Biochemist: The target is a HEAT repeat-containing protein from Marinilabiliaceae: MDWQYQLDKLFETVSKEEVVLFISSHPGEIPNMIKIIKQSSEKSAWRAAWIIDLIYRDKPSLIKPYIKELLNILLETPYNGVRRSLLKIIQSEPPSATEDGRLLDKCFRWIVSPTIPTAVRVHAMHYISQLLPSYPELKNEFILCLETALNDENKGIKTKARNLLKQIEQVGVP

The starting binder is an antibody Fv, numbered sequentially along each chain: VH: QVQLQQSGAELVRPGTSVKVSCKASGYDFDFDIFEWIKQRPGQGLEWIGVINVYFDKANYNEKFRVKATLTADKSSSTAYMQLSSLTSDDSAVYFCARNVLEYWGQGTLVTVSA VL: DIVMTQAAPSVPVTPGESVSISCRSSKSVLKSDGENDLFWFLQRPGQSPQVLIYRGTKRVSGVPDRFSGSGSGTAFTLRISRVEAEDVGVYYCMQDFKLPYTFGSGTRLEIK

Here is the predicted structure of the unmutated complex.
Amino acid sequence: MDWQYQLDKLFETVSKEEVVLFISSHPGEIPNMIKIIKQSSEKSAWRAAWIIDLIYRDKPSLIKPYIKELLNILLETPYNGVRRSLLKIIQSEPPSATEDGRLLDKCFRWIVSPTIPTAVRVHAMHYISQLLPSYPELKNEFILCLETALNDENKGIKTKARNLLKQIEQVGVP
Amino acid sequence: QVQLQQSGAELVRPGTSVKVSCKASGYDFDFDIFEWIKQRPGQGLEWIGVINVYFDKANYNEKFRVKATLTADKSSSTAYMQLSSLTSDDSAVYFCARNVLEYWGQGTLVTVSA
Amino acid sequence: DIVMTQAAPSVPVTPGESVSISCRSSKSVLKSDGENDLFWFLQRPGQSPQVLIYRGTKRVSGVPDRFSGSGSGTAFTLRISRVEAEDVGVYYCMQDFKLPYTFGSGTRLEIK
């Protein structure tokens, strides 16, 4: 069964607000969920990563101490569902907390890979774009990557690439 | 390998309670839901309810809200259903299922002697 | 509650031929994303139910492609082509669109 369908059914019994209240009362569950993301089966890893992203969206201070560990998991996970949730968190943090050459290399590869889910590719574009002010030497390679993405069959990819190319031109990043 | 092992058959008297267990293996118990289904002899299937193990939160078919209580024990990887105030109408095979009805236990026969 | 109706309590079939089993719901089970929340199960004699189809049309891994689901909204069909002896049992539809989930009364497939 597809993962989004199963995820929707898992949370029919509990609301997002109830999840946030539970974890806020039991912050010791956060390390346990991170262990599951790292070590468990694809289904359990996706479910735990989704909960971590949910908590991050509402109470980021609970997740911020674990950003470096989540980045390391993102680098090693084979699971696209985990990549989606973790990269969404990472690209929402300041570049100084999340800059990593290995992740940068993966993001360049993901953006142009049609086998990678649209959400991961979009988050990868955003991650690199946030590094440009501090690393202007990335500009030419990123422009070439975005121009390749303009030829993608997916409209969401093309639209994100077009918007970023326009932003690079407007900001005048050296 | 995912497996669900239910407790054995029960012969009970009217007005008493019974607790059926469903022990899980294969992958993580904590991040799952368990659903319970009733099948009376020669009749179809009835959905009783669901429990989300991690949040210890259940939803019930209104028909069973008073009859059934769903719980789970993470330390033993076991889901439970307690049936109370038993009558002959409660005589049935009860199934547990996990991961959105993907995996089913073997069933537990409950017979209420009337 | 949404009532699920399987009008035929049994359907005879000659091995190797095709059969269709019908299911109707009292309310639409079509979600806003265009998917229908409908299951098909097979219960073989003396066994637990086994899921064949979810979301009206999607086969669970390991289910032969001779099983196919179709329909939308309130009317659904399970088609079994090239029926085999191991297909004998009772077929149930179930809606998982709205709590409480509800099953059809079942259709027994019998070899003639």

How does it sit?

Structural biologist: Every structure and outcome here is computed, not measured. Heavy-chain F31 rests against target M33, I36, R47, A48 and I51, and heavy-chain F55 against target F11, V14, V19 and F22. The light chain covers the target's N-terminal end, where light-chain R55 and K58 pair with target D2, and light-chain D37 and D96 with target K9.

Biochemist: Is the first step, heavy-chain N52M/N59R with light-chain D96Y, an improvement?

Structural biologist: No, it's a predicted setback. Originally, heavy-chain N52 hydrogen-bonds to the target's L10 backbone, heavy-chain N59 touches target T13, and light-chain D96 bonds to target Y5 and K9. The variant cannot be placed reliably, so its contacts offer no explanation. The starting design stays.

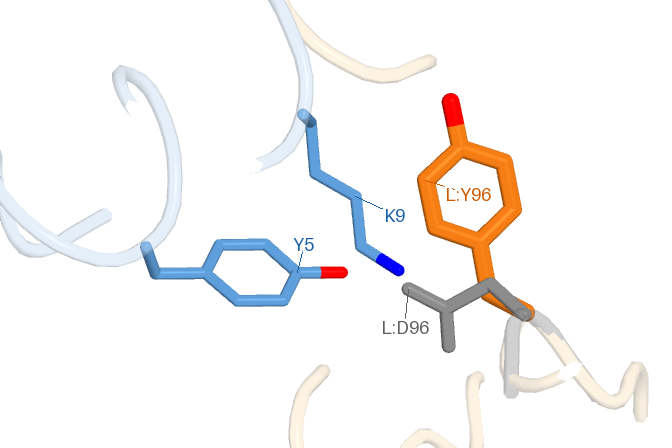
Light-chain D96Y near target Y5 and K9, overlaid on the earlier pose, with the old side chain gray, the new one orange and target residues blue. Each close-up shows one of several predicted models, with close polar atoms joined by dashes; a bond that most other predictions lack is treated as absent in the text.

Biochemist: Does heavy-chain D32G/V53A with light-chain D33N weaken or strengthen the association?

Structural biologist: It greatly weakens the modelled association and is dropped. Heavy-chain D32 only grazes target L10 and R47, and the other two make no lasting contact. No dependable pose emerges afterward. Glycine might loosen the loop, but the contacts don't explain the loss.

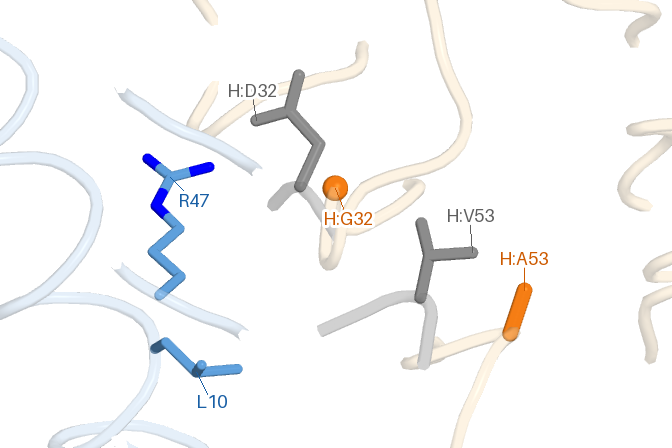
Heavy-chain D32G/V53A with target L10 and R47.

Biochemist: Does heavy-chain Y27M/Y54L reduce the binder's hold?

Structural biologist: No, the predicted hold is about the same, and the starting design remains. Heavy-chain 27 is peripheral with either side chain. Heavy-chain Y54 hydrogen-bonds to target E29 and lies against M33, whereas leucine merely brushes target I51. Those tyrosine contacts seem dispensable in this pose.

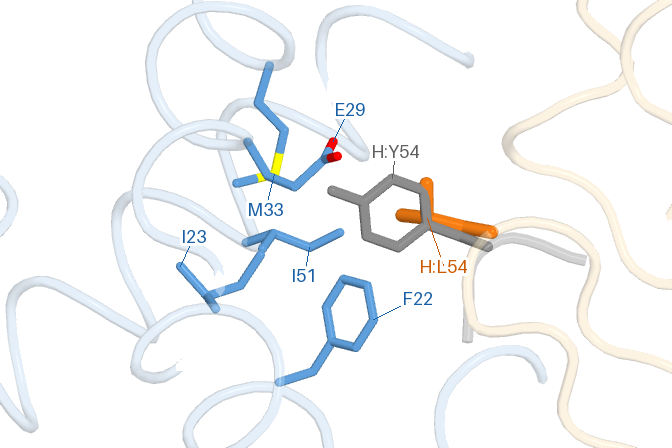
Heavy-chain Y54L with target E29, M33 and I51.

Biochemist: Is binding diminished by heavy-chain Y54W with light-chain Y54F/Y101K?

Structural biologist: Yes, predicted binding is diminished, so none is kept. The original tyrosines all form hydrogen bonds: heavy-chain Y54 to target E29, light-chain Y54 to the target's D2 backbone, and light-chain Y101 to target E12. The variant's placement is too uncertain to show what replaces them.

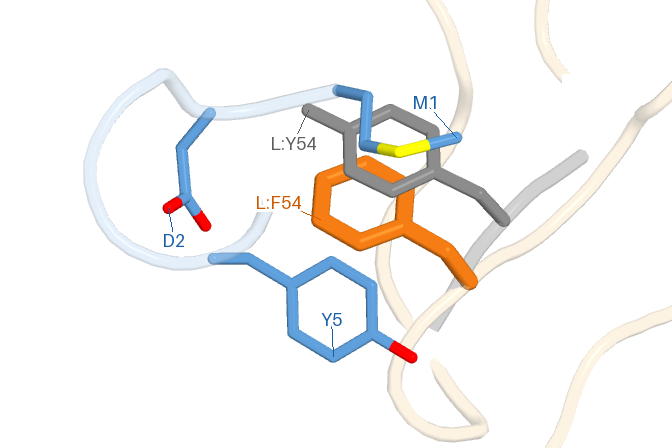
Light-chain Y54F with target M1, D2 and Y5.

Biochemist: Tell me if heavy-chain D30T/I33L/N52M compromises binding.

Structural biologist: It doesn't; it strengthens predicted binding and becomes the best design so far. Leucine extends heavy-chain 33's reach from target L10 to K9 and T13. Methionine trades a backbone hydrogen bond for packing against target L10 and V14, while threonine just skims the target. Better nonpolar coverage plausibly outweighs some lost light-chain contacts, though no single substitution can take credit.

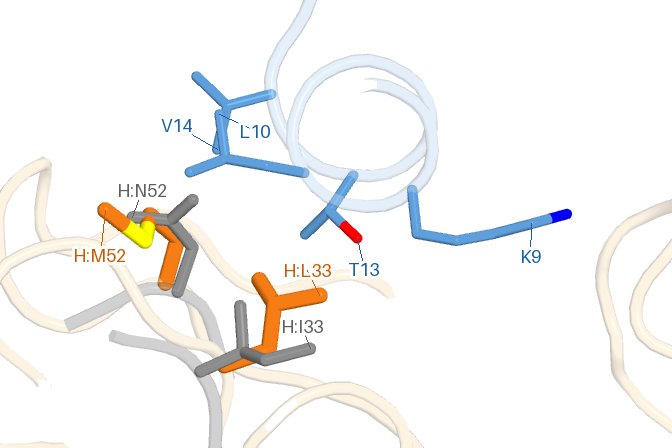
Heavy-chain I33L/N52M with target K9, L10, T13 and V14.

Biochemist: Is heavy-chain F55L with light-chain D96L an improvement on that?

Structural biologist: No, it's a large predicted setback and is discarded. The smaller heavy-chain residue keeps target V14, V19 and F22 but loses I51. The light-chain leucine still touches target K9 and bonds through the backbone, but gives up the salt bridge and the hydrogen bond to target Y5. Either substitution could be responsible.

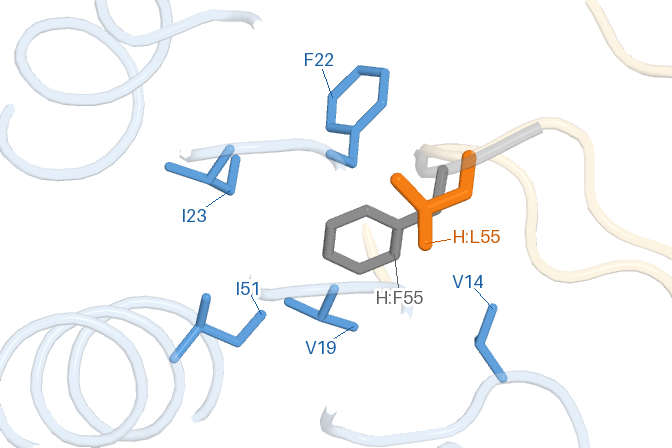
Heavy-chain F55L with target V14, V19, F22 and I51.

Biochemist: Does heavy-chain D56L/N59R with light-chain E35Y weaken or strengthen the association?

Structural biologist: It strengthens the computed association, and all three carry forward. Arginine retains asparagine's hydrogen bond to the target's T13 backbone, packs against that residue and adds a salt bridge to target E18. Its length and charge probably suit this acidic patch. The other two positions stay off the target, while light-chain K58 regains target D2.

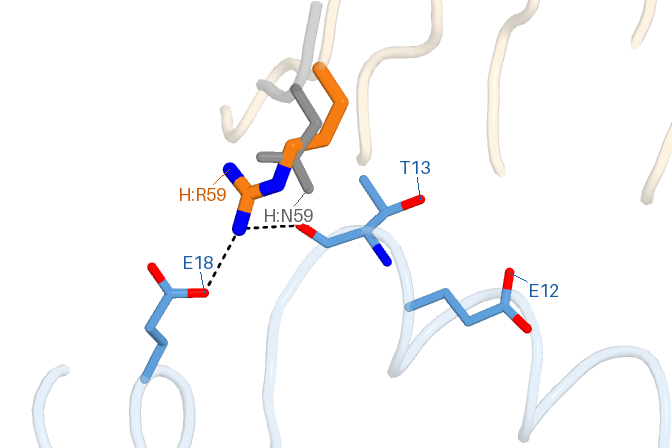
Heavy-chain N59R with target E12, T13 and E18.

Biochemist: Does heavy-chain Y27F/D32N with light-chain Y54F reduce the hold?

Structural biologist: Yes, the predicted hold falls sharply, so these are left behind. Neutralizing heavy-chain D32 removes the salt bridge it now makes with target R47, and heavy-chain 27 loses a faint contact with target K43. Light-chain F54 keeps target M1 and Y5 but loses the bond to D2. The whole pose also moves, obscuring the cause.

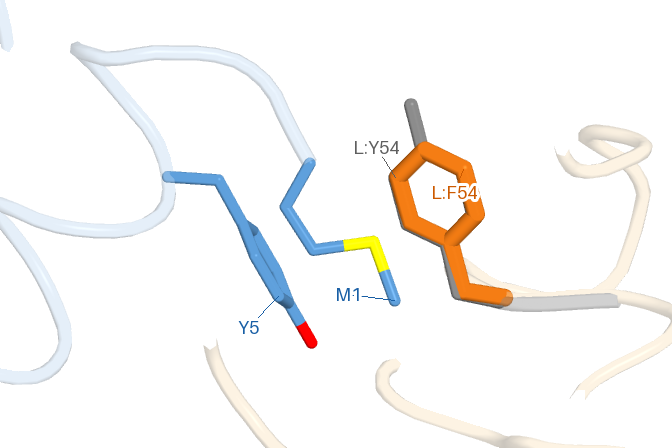
Light-chain Y54F with target M1 and Y5, the old binder overlaid on the new pose.

Biochemist: Is binding diminished by heavy-chain A58T with light-chain S32G/D96Y?

Structural biologist: No, predicted binding is enhanced, making this the best design so far. Tyrosine forfeits aspartate's bond to target Y5 and salt bridge to K9, but keeps the backbone hydrogen bond and lies against that lysine, whose long side chain can suit an aromatic ring. The other two positions have no stable contact before or after.

The binder also repositions: heavy-chain D28 leaves target S41 and S44, heavy-chain F31 leaves target M33, and heavy-chain F29 meets target W3, F22 and H26. The gain may owe something to that rearrangement.

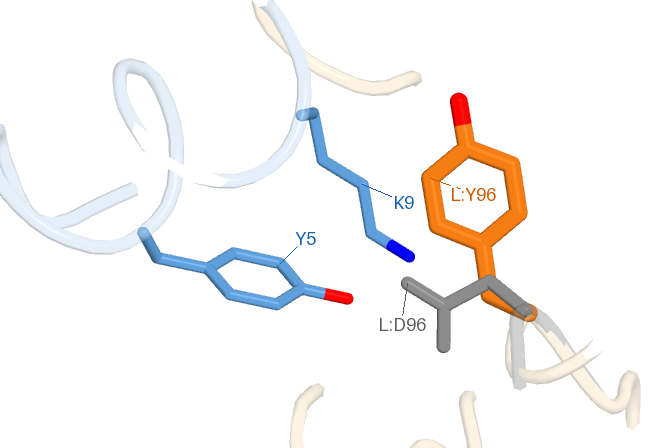
Light-chain D96Y with target Y5 and K9, the old binder overlaid on the new pose.

Biochemist: Tell me if heavy-chain V50H with light-chain F39M/K58F compromises binding.

Structural biologist: Yes, predicted binding is severely compromised, and nothing carries forward. Heavy-chain V50 hardly reaches target T13, but light-chain F39 supplies a ring against target M1 and Y5, and light-chain K58 a charge beside target D2. Removing those may matter, though the variant has no trustworthy pose to inspect.

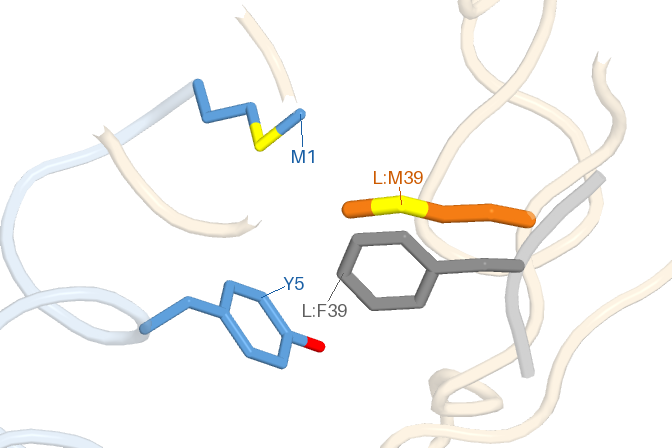
Light-chain F39M with target M1 and Y5.

Biochemist: Is heavy-chain L33E/K57D with light-chain Y101F an improvement?

Structural biologist: No, it's a major predicted setback and is dropped. Acids replace both the leucine against target K9, L10 and T13 and the lysine paired with target E18, while phenylalanine lacks the hydroxyl for target E12. Buried charge and repulsion are plausible causes, but the new arrangement is uncertain.

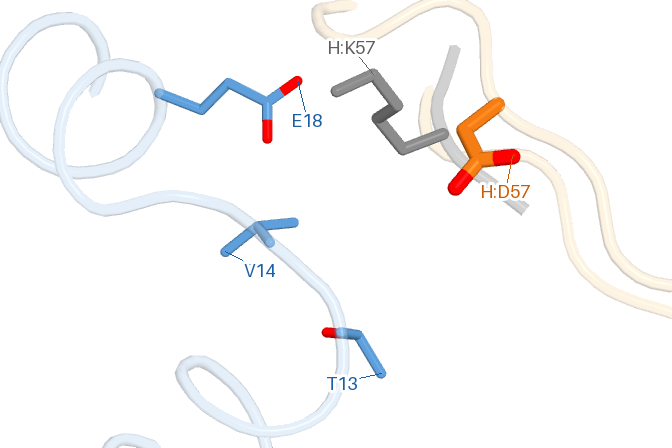
Heavy-chain K57D with target T13, V14 and E18.

Biochemist: Does heavy-chain F29Y/K57G weaken or strengthen the association?

Structural biologist: It weakens the modelled association greatly, so neither stays. Phenylalanine nestles among target W3, F22, H26 and E29, whereas tyrosine finds no lasting contact, perhaps because its hydroxyl fits poorly. Glycine loses lysine's packing against target V14 and its salt bridge to E18.

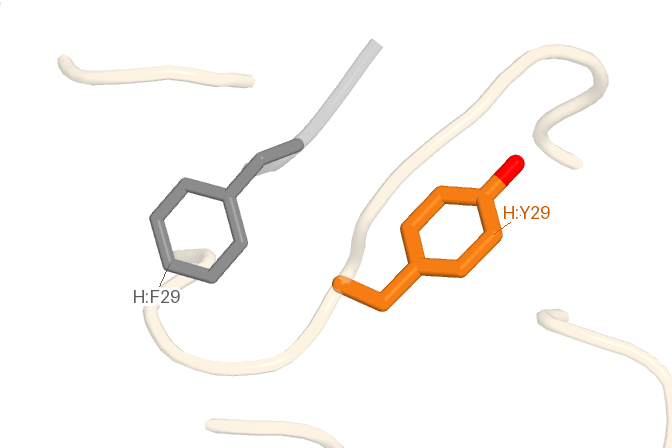
Heavy-chain F29Y, the old binder overlaid on the new pose, with no target residue near enough to draw.

Biochemist: Does heavy-chain L33V/Y54F/F55S reduce the hold?

Structural biologist: Yes, the predicted hold is much reduced, and the set is discarded. The shorter valine keeps only target L10, and phenylalanine loses tyrosine's hydrogen bond to target S25. Serine gains a bond to target E18 but abandons L21. Heavy-chain F29 also loses packing, suggesting that an extra polar bond poorly replaces broad nonpolar contact.

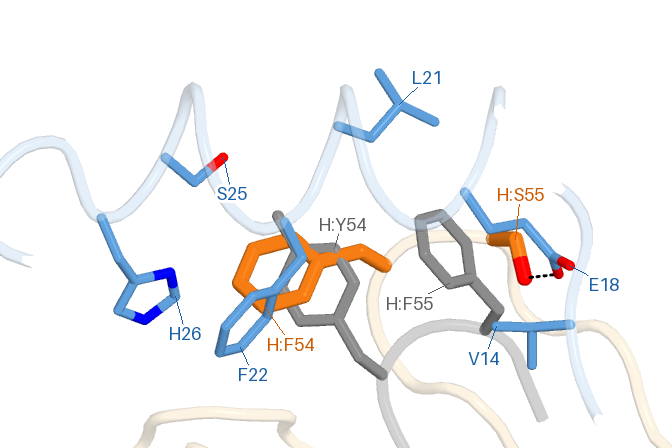
Heavy-chain Y54F/F55S with target E18, L21, F22, S25 and H26.

Biochemist: Is binding diminished by heavy-chain V53A with light-chain V29L?

Structural biologist: No, computed binding is enhanced, and this becomes the best design so far. Neither position steadily touches the target, before or after. Elsewhere, heavy-chain N99 gains target Q6, and two like-charge approaches disappear: light-chain K31 with target K9, and light-chain D33 with target D8. Light-chain K31 also loses its salt bridge to target E12. Any benefit seems indirect, perhaps through loop adjustment.

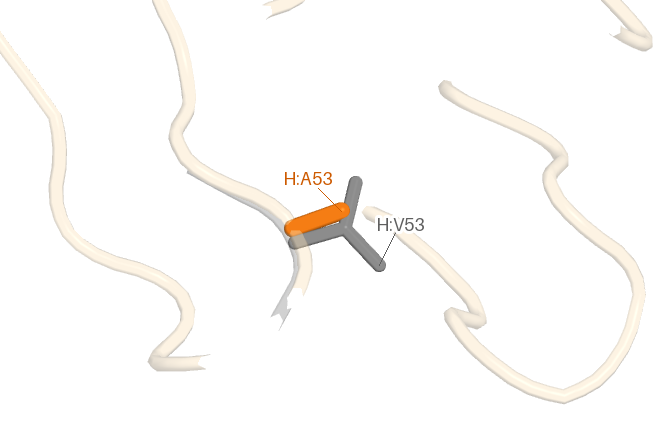
Heavy-chain V53A, with no target residue near enough to draw.

Biochemist: Tell me if heavy-chain F29S with light-chain Y96D compromises binding.

Structural biologist: Yes, predicted binding is compromised, so both rings stay. Aspartate restores the hydrogen bond to target Y5 and the salt bridge to K9, but serine loses phenylalanine's packing against target F22, H26 and E29. Heavy-chain R59 also loses its salt bridge to target E12. The recovered bonds apparently cannot compensate.

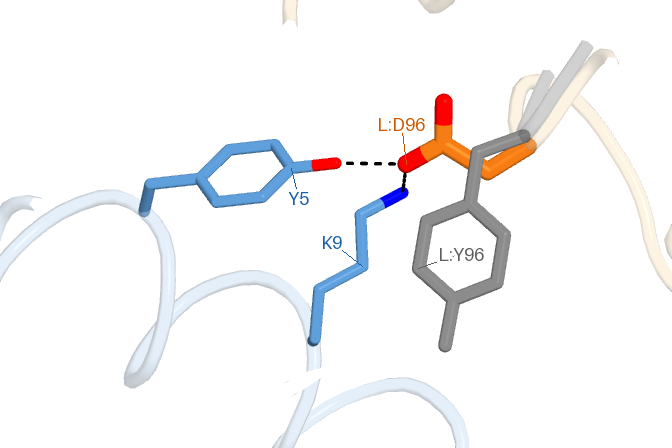
Light-chain Y96D with target Y5 and K9.

Biochemist: Is heavy-chain V50W/Y54F an improvement?

Structural biologist: No, this step is a large predicted setback and isn't kept. Tryptophan presses against target T13, which valine only grazes, while phenylalanine loses the hydrogen bond to target S25 and contact with H26. Heavy-chain F29, F31 and L33 each lose some packing. Added bulk may displace them, though its effect can't be separated from the missing hydroxyl's.

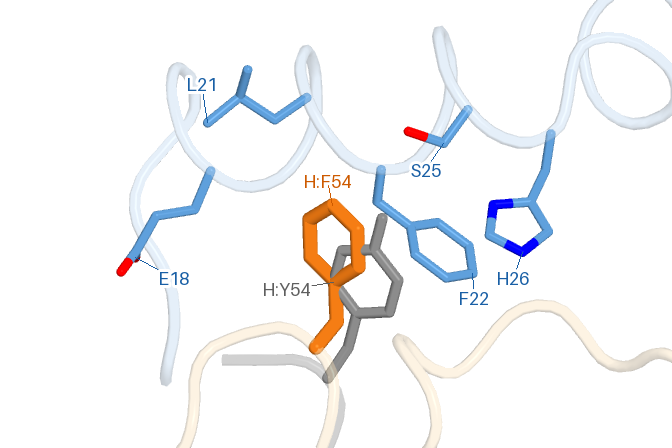
Heavy-chain Y54F with target L21, F22, S25 and H26.

Biochemist: Which design is best overall?

Structural biologist: The one carrying heavy-chain D30T/I33L/N52M/V53A/D56L/A58T/N59R and light-chain V29L/S32G/E35Y/D96Y. It has a confidently modelled interface and is predicted to bind far better than the start: VH: QVQLQQSGAELVRPGTSVKVSCKASGYDFTFDLFEWIKQRPGQGLEWIGVIMAYFLKTRYNEKFRVKATLTADKSSSTAYMQLSSLTSDDSAVYFCARNVLEYWGQGTLVTVSA VL: DIVMTQAAPSVPVTPGESVSISCRSSKSLLKGDGYNDLFWFLQRPGQSPQVLIYRGTKRVSGVPDRFSGSGSGTAFTLRISRVEAEDVGVYYCMQYFKLPYTFGSGTRLEIK

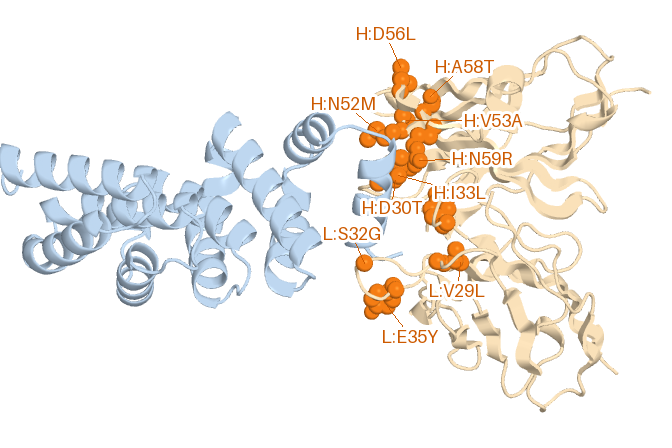
The final complex, with the target pale blue, the binder pale orange and side chains that differ from the start as orange spheres.

Biochemist: What does this target want from a binder?

Structural biologist: The predictions favor nonpolar coverage of its N-terminal helices: heavy-chain F29 and F31 around target F22, with heavy-chain L33 and M52 over target L10. Beside them, they favor heavy-chain F55 against target L21 and heavy-chain Y54 bonding to target S25.

Around that core they favor complementary charges, with heavy-chain K57 and R59 facing target E18 and E12, light-chain R55 and K58 facing target D2, and light-chain D37 facing target K9. Aromatics complete the surface: light-chain F39 and Y54 cover target M1 and Y5, light-chain Y96 lies against target K9, and light-chain Y101 bonds to target E12.

They disfavor combinations that shrink heavy-chain F55, replace heavy-chain F29, enlarge heavy-chain V50, put acids at heavy-chain 33 and 57, or strip hydroxyls from the tyrosines bonding in this pose. These lessons come from grouped substitutions, and context matters: heavy-chain N52M, V53A and N59R and light-chain D96Y each appear in both a predicted loss and a predicted gain.